# Mutating a minibinder against a bacterial redoxin

## The target and its site

The target was a redoxin domain-containing protein from Actinomycetota, possibly just one domain of the full protein.

Target sequence: MLQPGDRIPDAQVWTAPREPPVTLVEALVGADLTLLCFYPFDWSRTCTNEVFLLRDRRSDLERVGIRPVAISRDSPWSHEAWAMTLGVDDVPLLSDWSGEATRGFGVARELYGMAGVPDRCAFLIAGDTVRASWYLGSELPDIDAVIAAASSLSP

The design began as a helical minibinder of 82 residues.

Starting sequence: GYREAIQEVIDFVDEYLEDEGIKEEFLSMLEDVRDGKVEDPEEAMMYLIFQAQQIPETQPDDLIFHLILKLGKALRMIQEEQ

Structure prediction before any mutation:
């Protein structure tokens, strides 16, 4: 699992169906800080609650310069369908369809007989550098802890 | 209810999915879920969503999106009844 000070991998991610992938760094452009949340699967109850948490706390995160972004190995087709079903359009869902980001962050696990599935982990990223990381397991991100970590990084 | 949502997926797969082997696999499991023959219907639906994501992009425009959307809606109804 990547640690504070580590650079994020030069991984391909998909932001939409039928579009070519971009690098993860390119996908994160436009925010001072990104809270990148790995989750195992679209459509699960826990992952649904995580996306709702990020949506509900988005304004608090943005107040300190953090953009929440969720990432899984699901295809961009699944992400688009899931976001539509949830009625969520303000939390970006990145597709690590190739598995490059999951592998490069060191968060891969086996789940339901499937290899290379991301464990639930969150990363606070500035540019291409990890500033904080959390292993979450079965728990959702502690948004207050994330905000506190961001505040300690810059006045 | 969720049985009507599953029937909608069955009808979609039967009409639009071109690969006969994939079609038969999807229909068989969907019919079993609809008919209450599956021990864990939530797990079965999540499996089908995972398998749908493995279908090649050579299918007609938005086929994969619509299949996943219909499977996902049925799954959420199952989850809400659980």
């Amino acid at each position: 699992m990547l640690q504070p000070g580590d650079r994020i991998p030069d991984a391909q991610v998909w932001t939409a169906p039928r579009e070519p992938p971009v690098t993860l760094v390119e996908a994160l452009v436009g925010a001072d800080l990104t809270l990148l949340c790995f989750y195992p699967f679209d459509w699960s109850r826990t992952c649904t609650n995580e996306v709702f948490l990020l949506r509900d706390r988005r304004s608090d995160l943005e107040r300190v310069g953090i953009r929440p972004v969720a990432i899984s190995r699901d295809s961009p087709w699944s992400h688009e369908a899931w976001a539509m079903t949830l009625g969520v359009d303000d939390v970006p869902l990145l597709s690590d369809w190739s598995g490059e980001a999951t592998r490069g962050f060191g968060v891969a696990r086996e789940l339901y007989g499937m290899a290379g599935v991301p464990d639930r982990c969150a990363f606070l990223i500035a540019g291409d550098t990890v500033r904080a990381s959390w292993y979450l397991g079965s728990e959702l991100p502690d948004i207050d802890a994330v905000i506190a970590a961001a505040s300690s990084l810059s006045p | 209810g969720y049985r009507e949502a599953i029937q909608e997926v069955i009808d979609f797969v039967d009409e639009y999915l071109e690969d006969e082997g994939i079609k038969e696999e999807f229909l068989s499991m969907l019919e079993d879920v609809r008919d209450g023959k599956v021990e864990d219907p939530e797990e079965a639906m999540m499996y089908l969503i995972f398998q749908a994501q493995q279908i090649p992009e050579t299918q007609p425009d938005d086929l994969i999106f619509h299949l996943i959307l219909k499977l996902g809606k049925a799954l959420r109804m199952i989850q809400e009844e659980q």

The target site included a helical face bearing W77, S78, E80, A81, M84 and T85. Nearby lay F41, W43, S44 and R45, the loop residues R18, R73, D74, S75, W97 and Y112, and M114 on a strand. The binder met this partly aromatic, partly polar surface with its third and fourth helices.

All structures and binding effects described here were computed, and none was observed experimentally. Each mutant was built on the current lead, the best design up to that point, and compared with it. Mutated positions always belong to the binder.

## D61S, F65Y and L69H

In helix 4, D61 formed a salt bridge with target R18, F65 lay against target W77, E80, A81 and M84, and L69 touched A81 and M84. Replacing all three was predicted to be tolerated, and the starting design remained the lead. S61 touched W77 instead of R18, Y65 lost M84, and H69 lost A81. The patch apparently accepted more polar residues, though opposing effects could have cancelled.

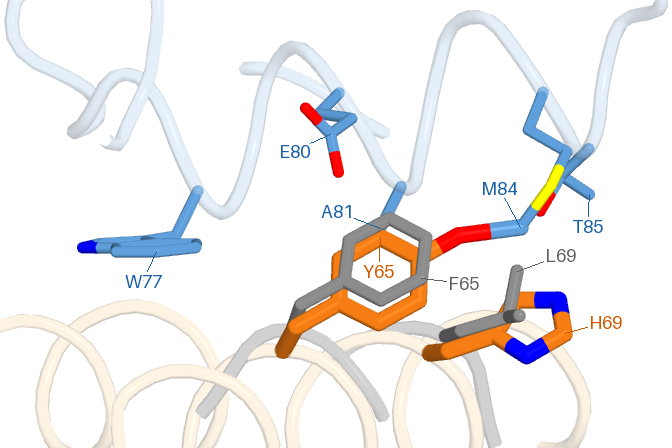
F65Y and L69H near target W77, E80, A81 and M84, with old side chains gray, new ones orange and target residues blue. The close-ups each come from a single predicted structure, whose polar contacts are dashed; some don't hold up in repeat predictions, and the text doesn't count them.

## I6V

I6, in helix 1, had no lasting contact with the target. Shortening it to valine left the modelled interaction essentially unchanged. V6 also stayed clear of the target, so the lost methyl group probably mattered little.

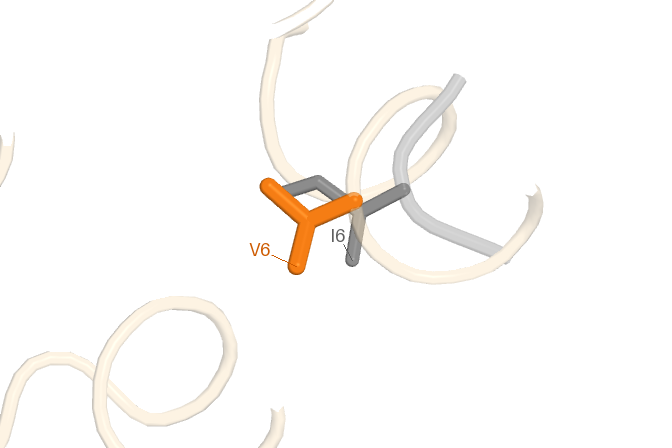
I6V, with no target residue close enough to draw.

## Y47K, F50W and L75V

In helix 3, Y47 made no consistent contact and F50 rested on target M114, while L75 in helix 4 lay against target W43. With these mutations the modelled interaction got much stronger, and the mutant became the current lead.

K47 reached target Y112 and M114, W50 spread across F41, R73 and M114, and V75 only grazed W43. Binder E43 picked up target Y112 and binder M46 picked up W43, although binder E42 lost its salt bridge to R45. Tryptophan's larger ring and lysine's long hydrocarbon stem plausibly covered more surface, but no mutation could be credited individually.

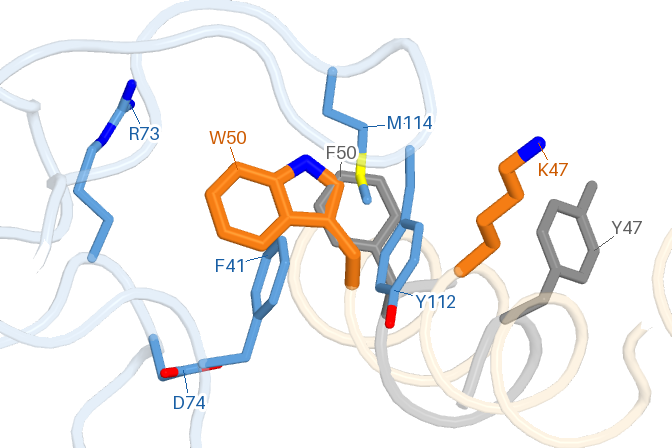
F50W and Y47K beside target F41, R73, D74, Y112 and M114.

## L69F

L69 sat against target A81 and M84. With phenylalanine there, the modelled interface deteriorated, and the mutation was dropped. F69 touched the same residues, so the contacts did not explain the loss. Leucine's shape may simply have fitted this helical surface better.

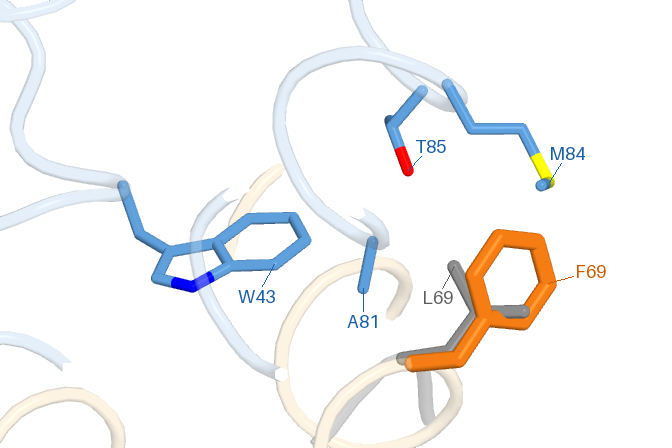
L69F near target W43, A81, M84 and T85.

## D61E

D61 was still paired with target R18. Lengthening it to glutamate was predicted to be tolerated, with no gain to displace the lead. E61 only brushed R18 and W77, and binder M46 lost contact with target W43. The salt bridge had gone at no evident cost, suggesting that it contributed little.

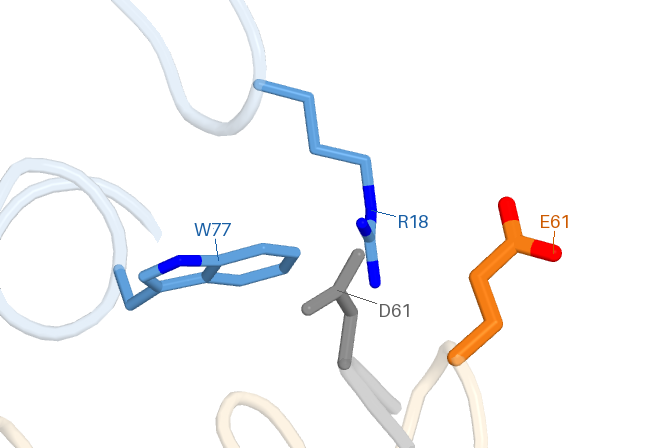
D61E with target R18 and W77.

## V75Y

V75 made only glancing contact with target W43. The tyrosine mutant was about as likely to bind, by the model, and was not kept. Y75 lay against W43 and S44, but binder M46 lost both of those partners, and binder Q79 exchanged its hydrogen bond to the W43 backbone for contact with S44. The ring seemed to gain surface at its neighbours' expense.

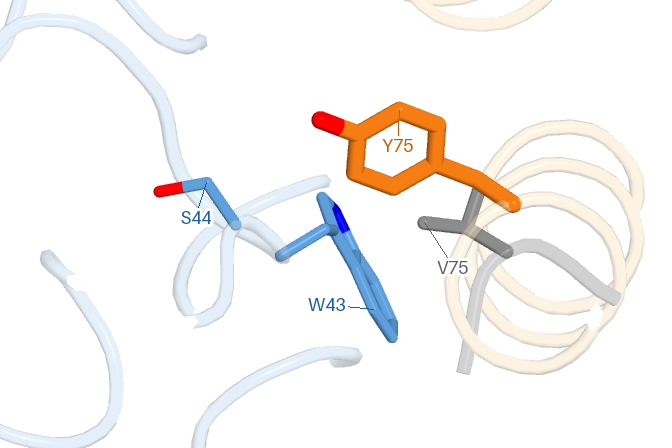
V75Y next to target W43 and S44.

## M46K, I68V and G72A

M46 in helix 3 touched target F41, W43 and S44. In helix 4, I68 touched target W43 and S78, and G72 lay at the fringe of W43. The combination was predicted to be severely damaging and was discarded.

The mutant could not be placed reliably on the target, so its contacts were unknown. A charge beside aromatic rings, a smaller hydrophobic side chain or an added methyl group in a tight space could each have disturbed the fit around W43.

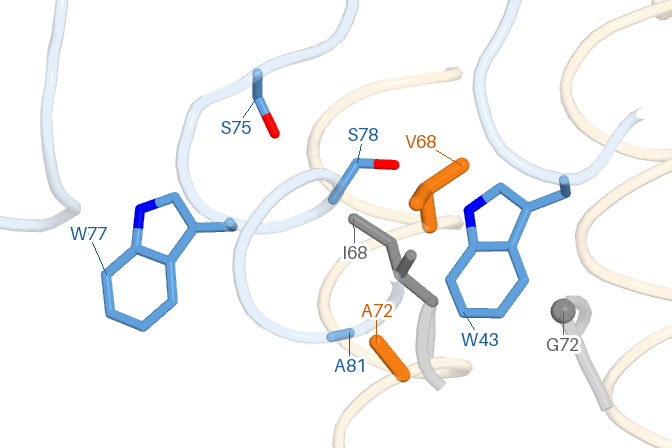
I68V and G72A with target W43, S75, W77, S78 and A81.

## D61S

Serine now replaced D61, the salt-bridge partner of target R18, as a single mutation. The modelled interaction held steady, and so did the lead. S61 touched target W77, while binder E42 regained its bridge to target R45. As with D61E, the R18 pairing looked dispensable, perhaps because water competes well for charges at a protein surface.

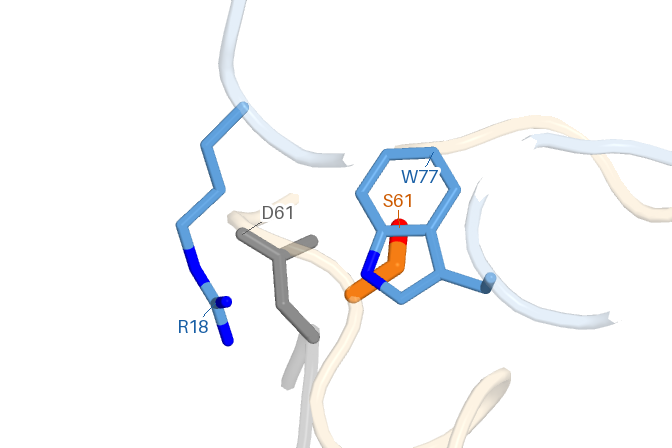
D61S beside target R18 and W77.

## E43K

E43 in helix 3 leaned on target Y112. Reversing its charge was predicted to be tolerated but brought no advantage, so glutamate stayed. K43 also touched Y112, while contacts elsewhere shifted in both directions. The tyrosine probably met the hydrocarbon portion that both side chains share.

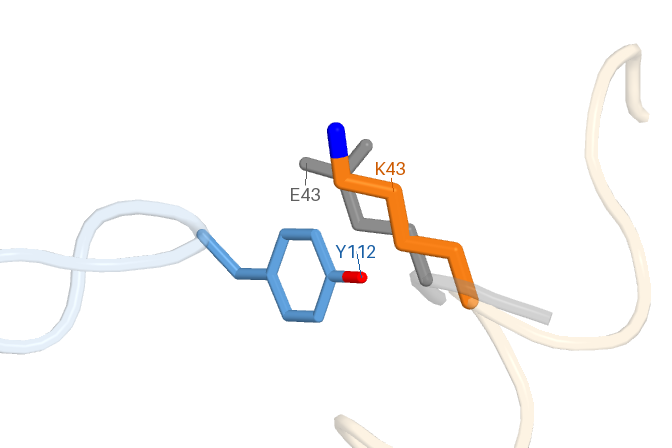
E43K against target Y112.

## R76M

R76 in helix 4 touched target T85. On its replacement by methionine the modelled interface improved, making this mutant the current lead. M76 made contact with target W43. A flexible, uncharged side chain can settle against an indole ring without the cost of stripping water from a charge, which may explain the gain.

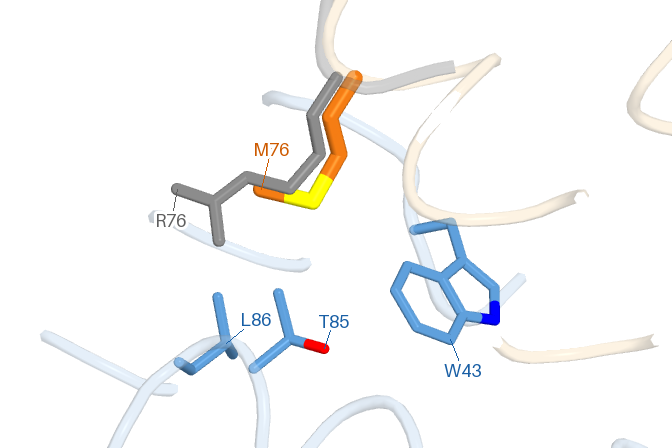
R76M among target W43, T85 and L86.

## I68F

In the new lead, I68 touched target W43, W77 and S78. The phenylalanine mutant was more likely to bind, by the model, and was carried forward. F68 retained W77 and S78 but lost W43, and binder Q53 lost its packing against target S75. The contacts alone did not account for the gain, though a broad ring may have filled the space beside W77 more snugly.

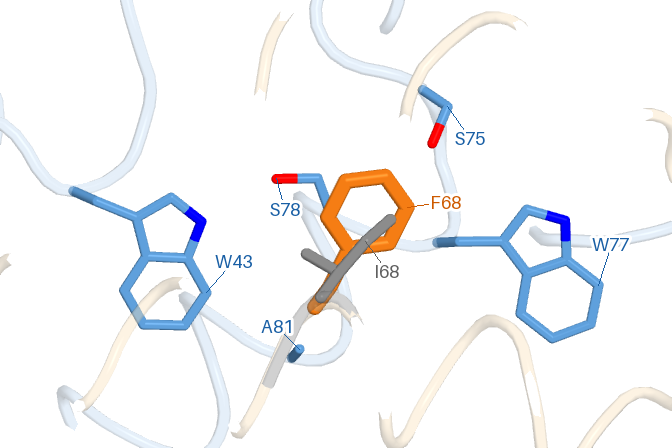
I68F with target W43, S75, W77, S78 and A81.

## E15K

E15, in helix 1, had no regular partner on the target. Lysine made no appreciable difference to the modelled interaction and was not adopted. K15 was likewise out of contact, presumably too remote for its charge to matter.

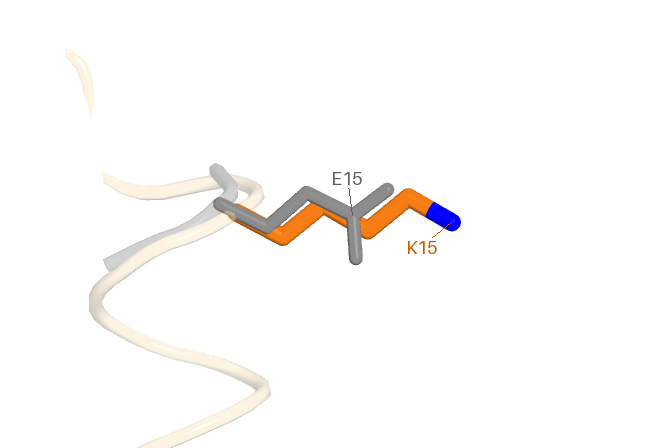
E15K, with no target residue within drawing range.

## P56L, D61E and F68I

P56, in the loop between helices 3 and 4, made no persistent contact. D61 bridged to target R18 and touched W77, while F68 rested on target W77 and S78. The modelled interaction got weaker with these mutations, and the lead was retained.

L56 reached target W77 and W97, and E61 kept the bridge, but I68 held only S78. Binder E57 lost its hydrogen bond to W77 and its contact with W97, and binder I64 also left W77. Undoing I68F and altering the loop could both have contributed.

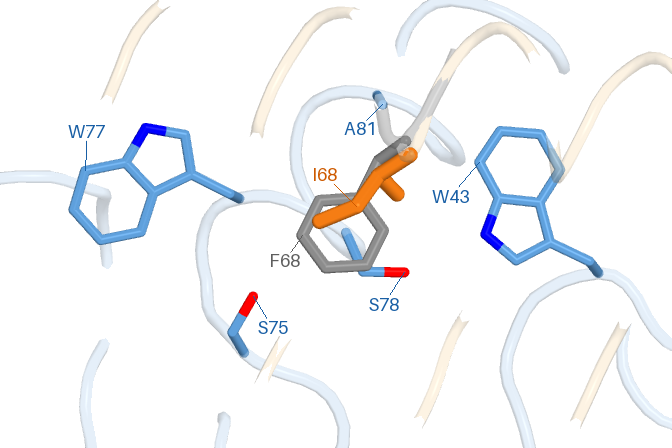
F68I near target W43, S75, W77, S78 and A81.

## P56L

The loop proline, which had no stable target partner, was next replaced alone. This was predicted to be highly damaging, and proline was kept. L56 made no stable contact either. Binder E57 again lost its hydrogen bond to target W77, F65 lost W77, and I49 lost target W43.

Proline restricts the backbone and may have held the loop and adjoining helices in position. The predicted loss exceeded that of the preceding triple mutant, a sign that these mutations did not simply add up.

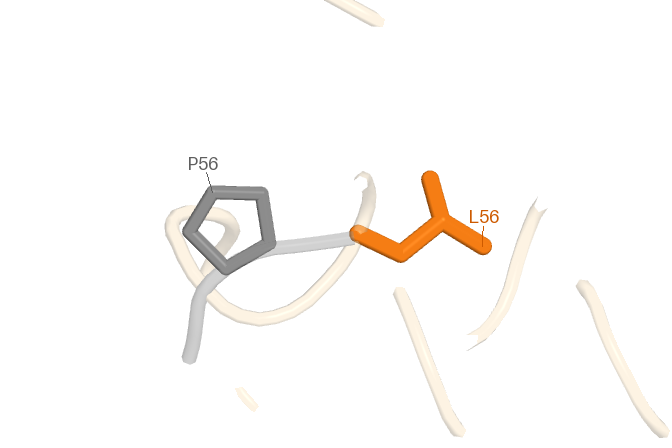
P56L, with the old binder laid onto the new pose and no target residue near enough to draw.

## L69I, Q79F and E80N

In helix 4, L69 touched target A81 and M84, Q79 hydrogen-bonded to the backbone of target W43 and through its own backbone to R45, and E80 skimmed R45. This mutant was less likely to bind, by the model, and was set aside.

I69 kept only A81, N80 had no lasting contact, and F79 lay against S44 and R45 without either hydrogen bond. Binder M46 also lost W43, and M76 lost T85. Phenylalanine cannot replace glutamine's amide as a bonding partner, but poorer packing at position 69 was also a possible cause.

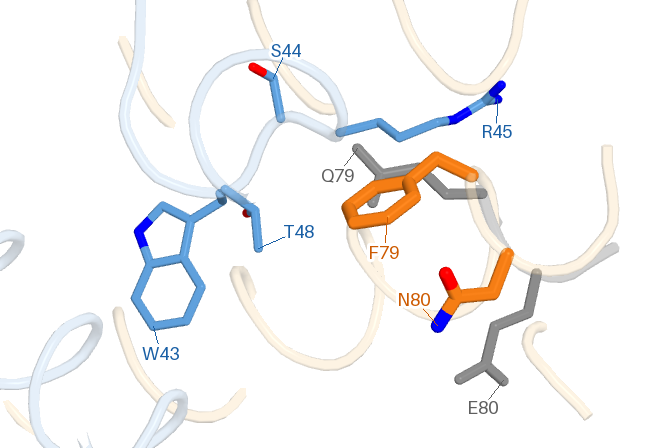
Q79F and E80N near target W43, S44, R45 and T48.

## P41K, I55L and M77Q

None of P41 in helix 3, I55 in the loop or M77 in helix 4 touched the target consistently. Their joint replacement was predicted to be tolerated, leaving the lead in place. The new residues also stayed off the target. Binder Q53 gained a hydrogen bond to target S78 and P56 reached W77 and W97, while E57 and F65 lost their hold on W77. These shifts may have balanced out.

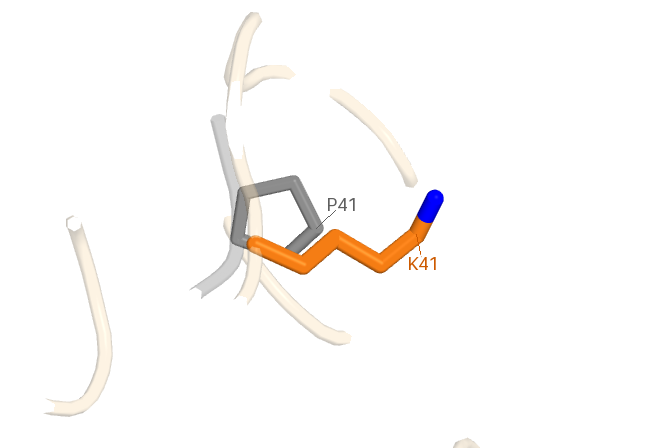
P41K, with no target residue close enough to show.

## The final design

The best design carried Y47K, F50W, I68F, L75V and R76M. Its modelled interaction was much stronger than that of the starting design, and its interface was predicted with confidence.

Final sequence: GYREAIQEVIDFVDEYLEDEGIKEEFLSMLEDVRDGKVEDPEEAMMKLIWQAQQIPETQPDDLIFHLFLKLGKAVMMIQEEQ

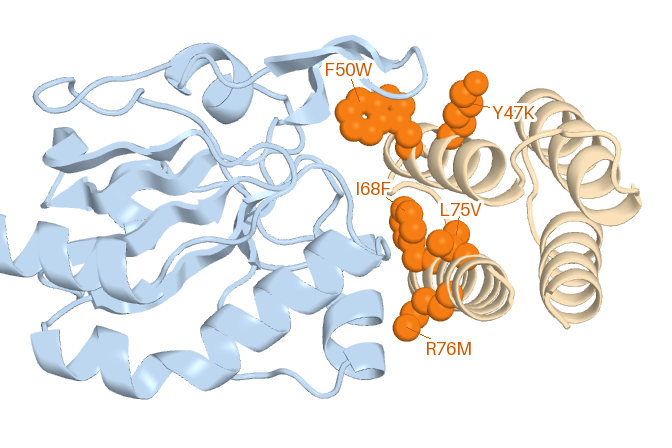
The final complex, with the target pale blue, the binder pale orange and side chains that differ from the start as orange spheres.

## What this target wants from a binder

The predictions favored broad hydrophobic and aromatic coverage. On binder helix 3, W50 covered target F41, R73, M114 and V117, and the long K47 lay along Y112 and M114, although these two were only introduced together with L75V. Binder M46, I49 and M76 surrounded target W43, with methionine preferred to arginine at 76. Along the target helix, the model favored an aromatic ring at 68 against W77 and S78, and leucine at 69 against A81 and M84, flanked by F65.

Polar groups completed the modelled interface: binder Q53 bonded to target D74 and S75, E57 to W77 and the R18 backbone, and Q79 to the W43 backbone. Binder positions 43, 61 and 75 accepted quite different side chains, and changes in helix 1 had little predicted effect.

The predictions argued most directly against leucine in place of P56 and phenylalanine at 69. Evidence from combined mutations also suggested caution about placing a charge at 46, shrinking 68, enlarging G72 or removing the amide of Q79.